The starting design was a 121-residue nanobody that sat across the strands and neighboring loops of a bacterial DUF1122 domain-containing protein.

The target: MRLSKTTIDDLRSRLREGTEWGEGRFYAVKVKVGRFAEEEDFVMVLEDKHILTVKLFYGREPYWKPWAELFDIDTSFFESPAEDWLYRLLSDRFDRLFVEYYTDPKTMWELKKGVPVEETRLGKKLRDLGYVRFRDWYIPEGGREGGYKIQAER

The starting nanobody: QVQLQESGGGLVQAGGSLRLSCTYSGQTSIIFEIGWFRQAPGKERETVATILIKEGGVQYADAVKGRFTISRDNAKDTVYLEMNSLKPEDTAVYYCASTRPGSSIDEVDNWGQGTQVTVSS

With each chain numbered sequentially, the binder's F32 and E33 in CDR1, and T50, L52 and Q59 in CDR2, gathered around target W137. CDR3 laid I105 against target R133, R135 and E153. All structures and binding outcomes here were computed by a model, not measured. Each candidate was built from the best design so far, called the parent, and compared with it.

The first candidate was V58L in CDR2, where valine shared a backbone hydrogen bond with target Y138. As a result, considerable predicted affinity was gained. Leucine kept that bond and also rested on target P140, so its longer reach probably added hydrophobic contact. This became the parent.

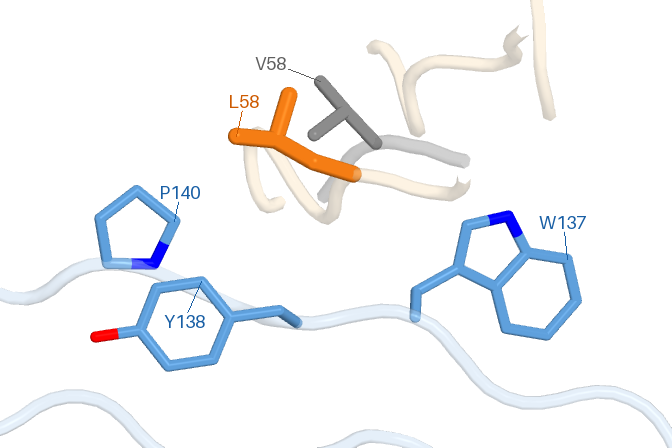
V58L beside target W137, Y138 and P140, with the old side chain gray, the new one orange and the target's residues blue. In every panel, a dashed line is a polar contact in that particular model; the discussion ignores those that don't recur across predictions.

Next came E55Y+G56D+S103Y. E55 paired with target K149 and touched I139, close to the acidic E69 and E100. G56 grazed target Y138 and P140, and S103 grazed R96 and Q151. Predicted binding decreased sharply, and no reliable pose emerged. The larger side chains may have crowded the interface.

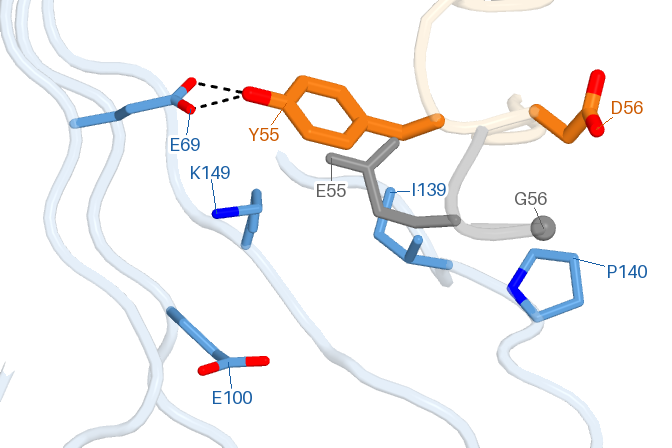
E55Y+G56D near target E69, E100, I139, P140 and K149.

G57N changed a CDR2 glycine lying lightly against target W137, Y138 and I139. In the model, it left the nanobody far worse at binding. The complex could not be placed confidently, suggesting that this spot needed glycine's small size or backbone freedom.

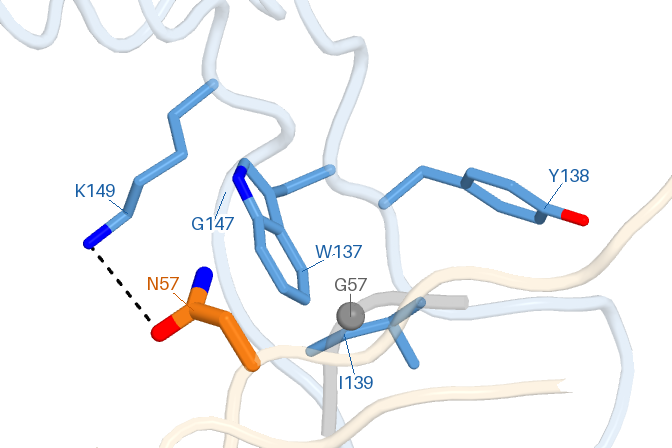
G57N among target W137, Y138, I139, G147 and K149.

L58V+R100P+P101G altered residues resting on target P140, W64 and W67, respectively. It yielded a much looser predicted binder. The pose shifted, and although P100 still met target W64, the P140 and W67 packing and the Y138 bond disappeared. Giving up the leucine probably explained part of the loss.

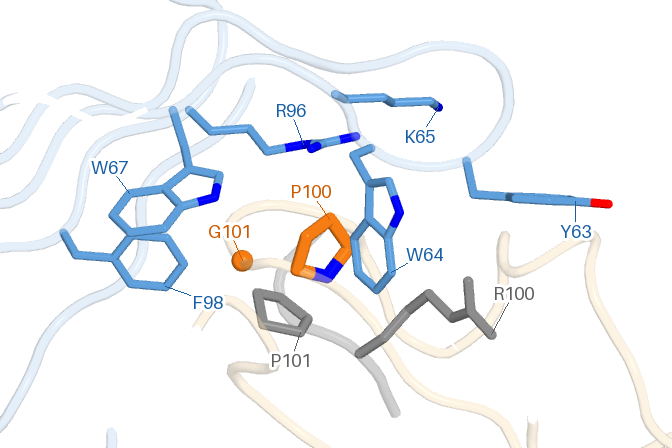
R100P+P101G near target W64, K65, W67, R96 and F98.

R100L+P101S+G102L replaced the CDR3 partners of target W64 and W67, plus a glycine skimming R96. With these edits in, predicted affinity fell steeply. L100 kept target W64, but S101 lost W67 and L102 found no steady partner. Binder L52, E55 and I105 also lost contacts, suggesting a disturbance that spread.

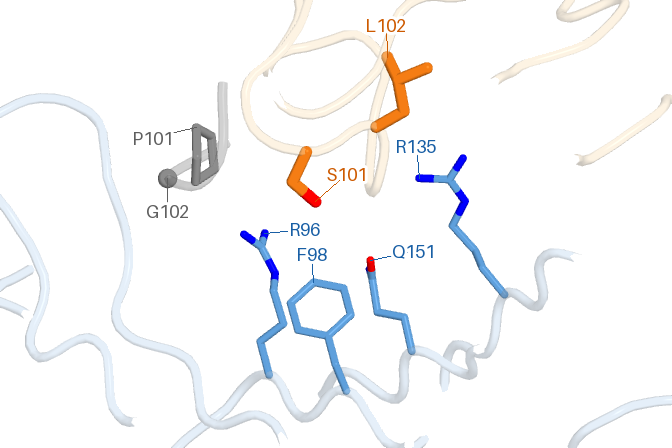
P101S+G102L near target R96, F98, R135 and Q151, with the old binder laid onto the new pose.

In T50W+G57Y+P101Y, the threonine had hydrogen-bonded to target W137, the glycine had brushed that same strand, and the proline had rested on W67. Much predicted affinity was lost. No dependable pose remained, perhaps because the aromatic rings lacked room, particularly at binder position 57.

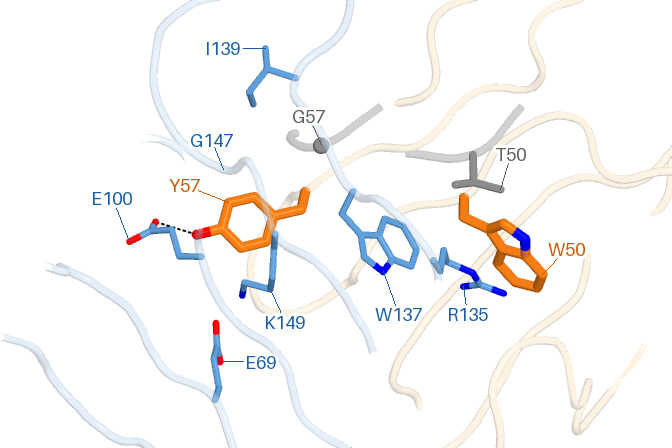
T50W+G57Y near target R135, W137, I139 and K149.

S104T added a methyl group to a CDR3 serine loosely touching target K65, R96, Q151 and E153. Predicted binding decreased. Binder E107 gained a salt bridge to target K65, but I105 lost its packing against target R133, F134 and Q151. The branched threonine probably nudged its neighbor out of place.

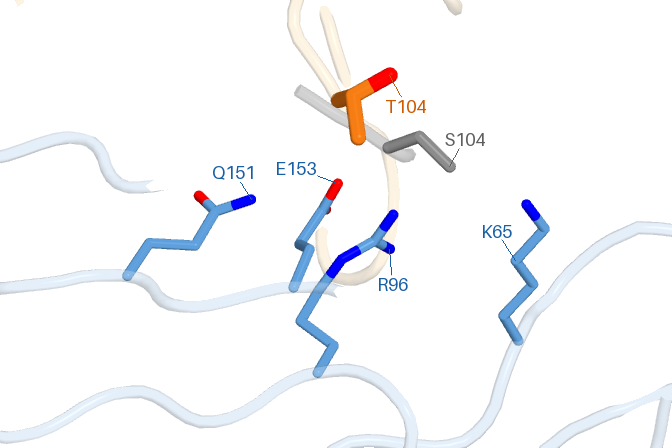
S104T beside target K65, R96, Q151 and E153.

L58V+R100K+P101F revisited the partners of target P140, W64 and W67. The modelled nanobody came out far worse at binding. K100 and F101 preserved both tryptophan contacts, whereas valine no longer reached target P140. That made the reversion the likeliest cause, though the other edits could have contributed.

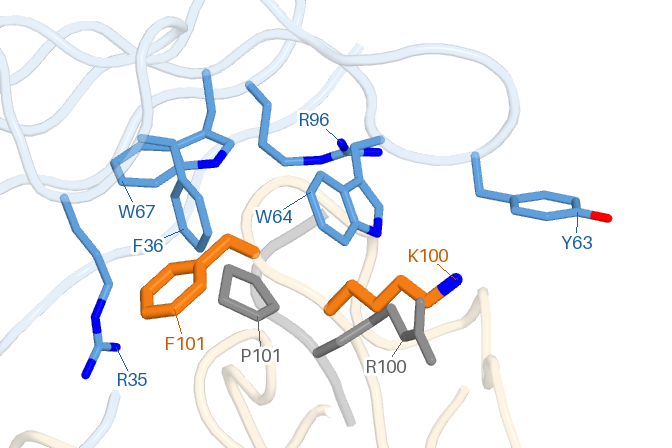
R100K+P101F near target R35, Y63, W64 and W67.

G57L+Q59L+I105S changed the glycine beside target W137, a glutamine hydrogen-bonded to R135 and D136, and an isoleucine nestled among R133, F134, R135, Q151 and E153. It produced a far looser predicted binder, with no trustworthy pose. Crowding, lost hydrogen bonds and lost packing were all plausible causes.

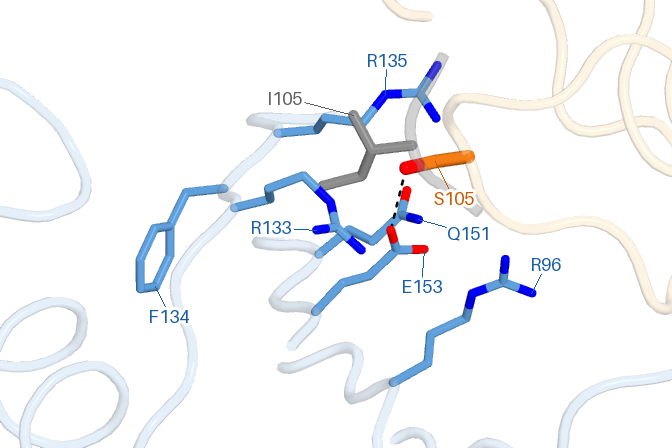
I105S among target R133, F134, R135, Q151 and E153.

R100I+P101I+G102E+S104Y rewrote the CDR3 stretch that lay on target W64 and W67 and skimmed R96 and K65. Computed affinity dropped a long way. I101 kept target W67, E102 took over W64 from position 100, and Y104 met K65. Binder I105 lost its backbone bond to target E153, so the new contacts may have come at the expense of the loop's seating.

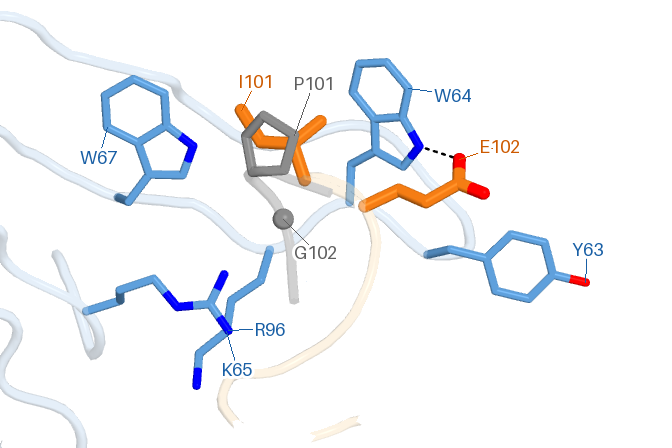
P101I+G102E near target Y63, W64, K65, W67 and R96.

F32L+L52D+R100T edited F32, which lay against target F98 and W137, L52, against W137 and K149, and R100, against W64. A great deal of predicted affinity was lost, and the pose became uncertain. Putting a charge against the target's tryptophan may have been costly, but that edit was never tested alone.

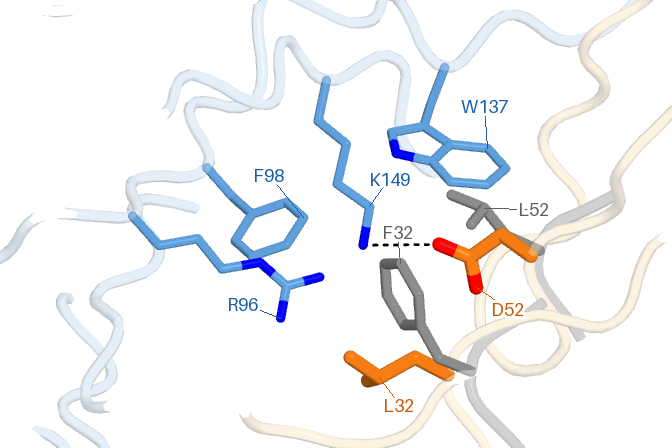
F32L+L52D near target R96, F98, W137 and K149.

F32Y+P101R+S103R+S104R changed that same phenylalanine, the proline on target W67, and two serines grazing R96 and Q151. Predicted binding decreased greatly. R101 formed a salt bridge with target E69 but approached K149, while R104 neared target K65 and Y32 lost W137. Repulsion between positive charges plausibly outweighed the gains.

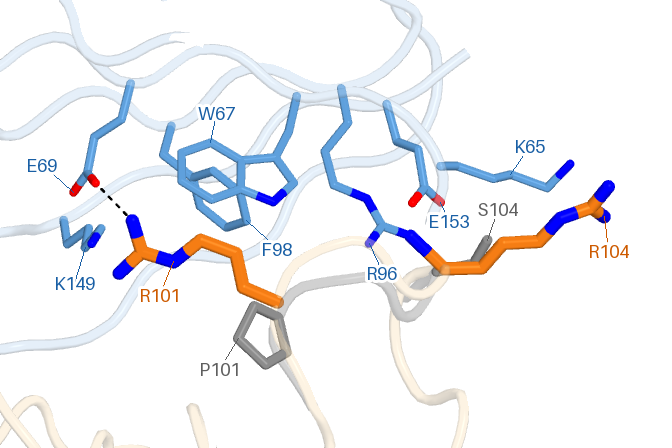
P101R+S104R near target K65, W67, E69, F98 and K149.

In F32S+E55N+P101Y+S104G, F32 had touched target F98 and W137, and E55 had paired with K149 beside the acidic E69 and E100. P101 had rested on target W67, and S104 had made only light contacts. In the model, the nanobody emerged better at binding. S32 had no steady partner and Y101 merely brushed target R35, but N55 kept I139 and binder E107 gained a salt bridge to R96. Relief of charge repulsion and a roomier CDR3 may have helped, though no edit was isolated. All four passed into the new parent.

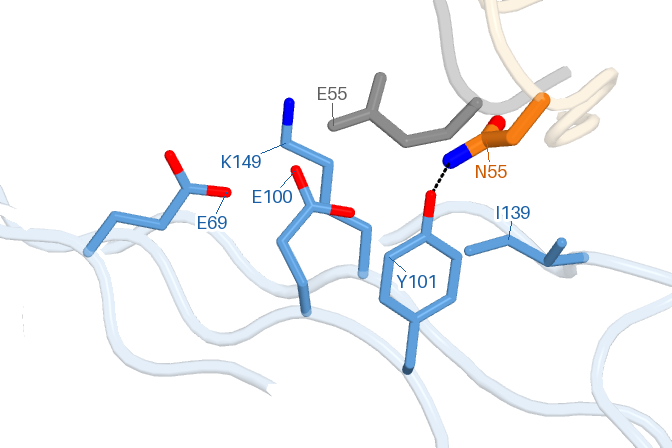
E55N among target E69, E100, Y101, I139 and K149.

G57S+L58E+Q59I+E107D altered the CDR2 segment running along target R135 to P140, and the glutamate paired with R96. It gave a much looser predicted binder that could not be positioned reliably. Disrupting the pairing with the target's strand was one likely reason, and the shorter aspartate may also have fallen short of its partner.

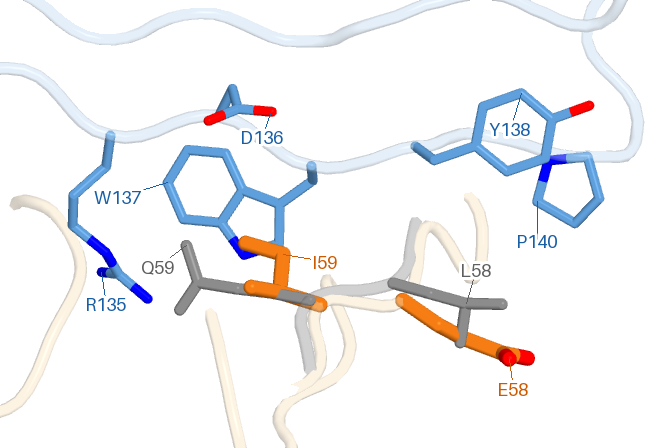
L58E+Q59I near target R135, D136, W137, Y138 and P140, with the candidate laid onto the parent's pose.

T50S+Y101P+S103G changed a threonine hydrogen-bonded to target W137, a tyrosine brushing R35, and a serine whose backbone bonded to Q151. With these edits in, predicted affinity rose, and they were kept. G103 retained the backbone bond, S50 only grazed target W137, and P101 lightly touched R35 and W67. These contacts did not explain the gain.

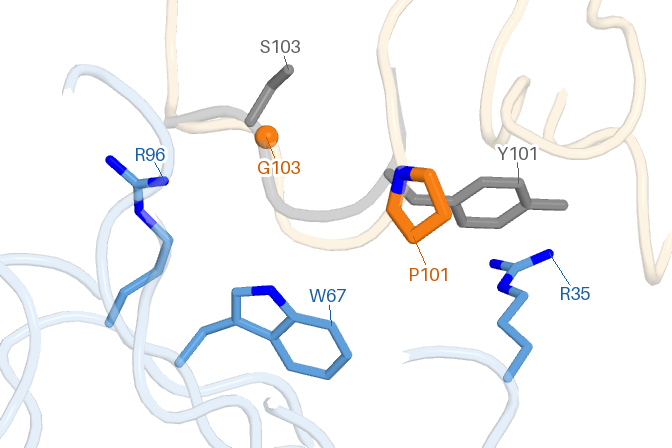
Y101P+S103G near target R35, W67 and R96.

That candidate was the best overall. It carried F32S+T50S+E55N+V58L+S103G+S104G and was predicted to bind far better than the starting design.

Its sequence: QVQLQESGGGLVQAGGSLRLSCTYSGQTSIISEIGWFRQAPGKERETVASILIKNGGLQYADAVKGRFTISRDNAKDTVYLEMNSLKPEDTAVYYCASTRPGGGIDEVDNWGQGTQVTVSS

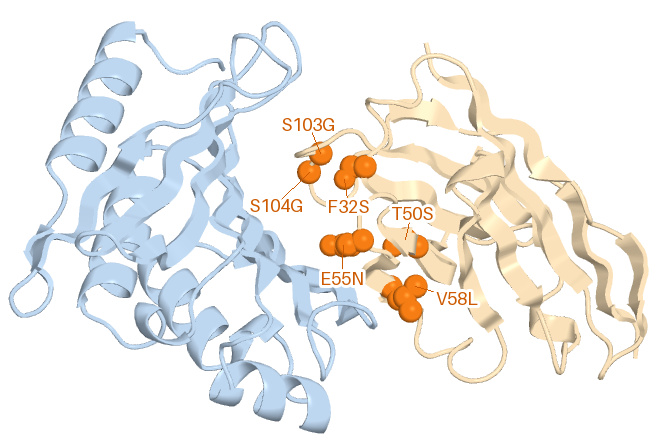
The whole final complex, with the target pale blue, the binder pale orange and the side chains that differ from the start as orange spheres.

The predictions favored a binder that held two patches of this target. On the first, binder E33, L52 and Q59 surrounded target W137, with E33 also pairing with R135. Leucine at binder position 58 reached target P140, the only gain traced to a single edit, and a neutral N55 hydrogen-bonded to target E100. On the second, hydrophobic I105 anchored CDR3, small glycines preceded it, and acidic D106 and E107 met target R133 and R96.

The predictions disfavored every replacement tried for binder G57, as well as larger residues at 104 and shortening L58 to valine. Candidates that loaded CDR3 with arginines or made L52 or I105 polar also fared poorly, although those edits came only in groups. An aromatic ring at binder position 32 and the hydrogen bond from T50 appeared dispensable alongside the other retained edits.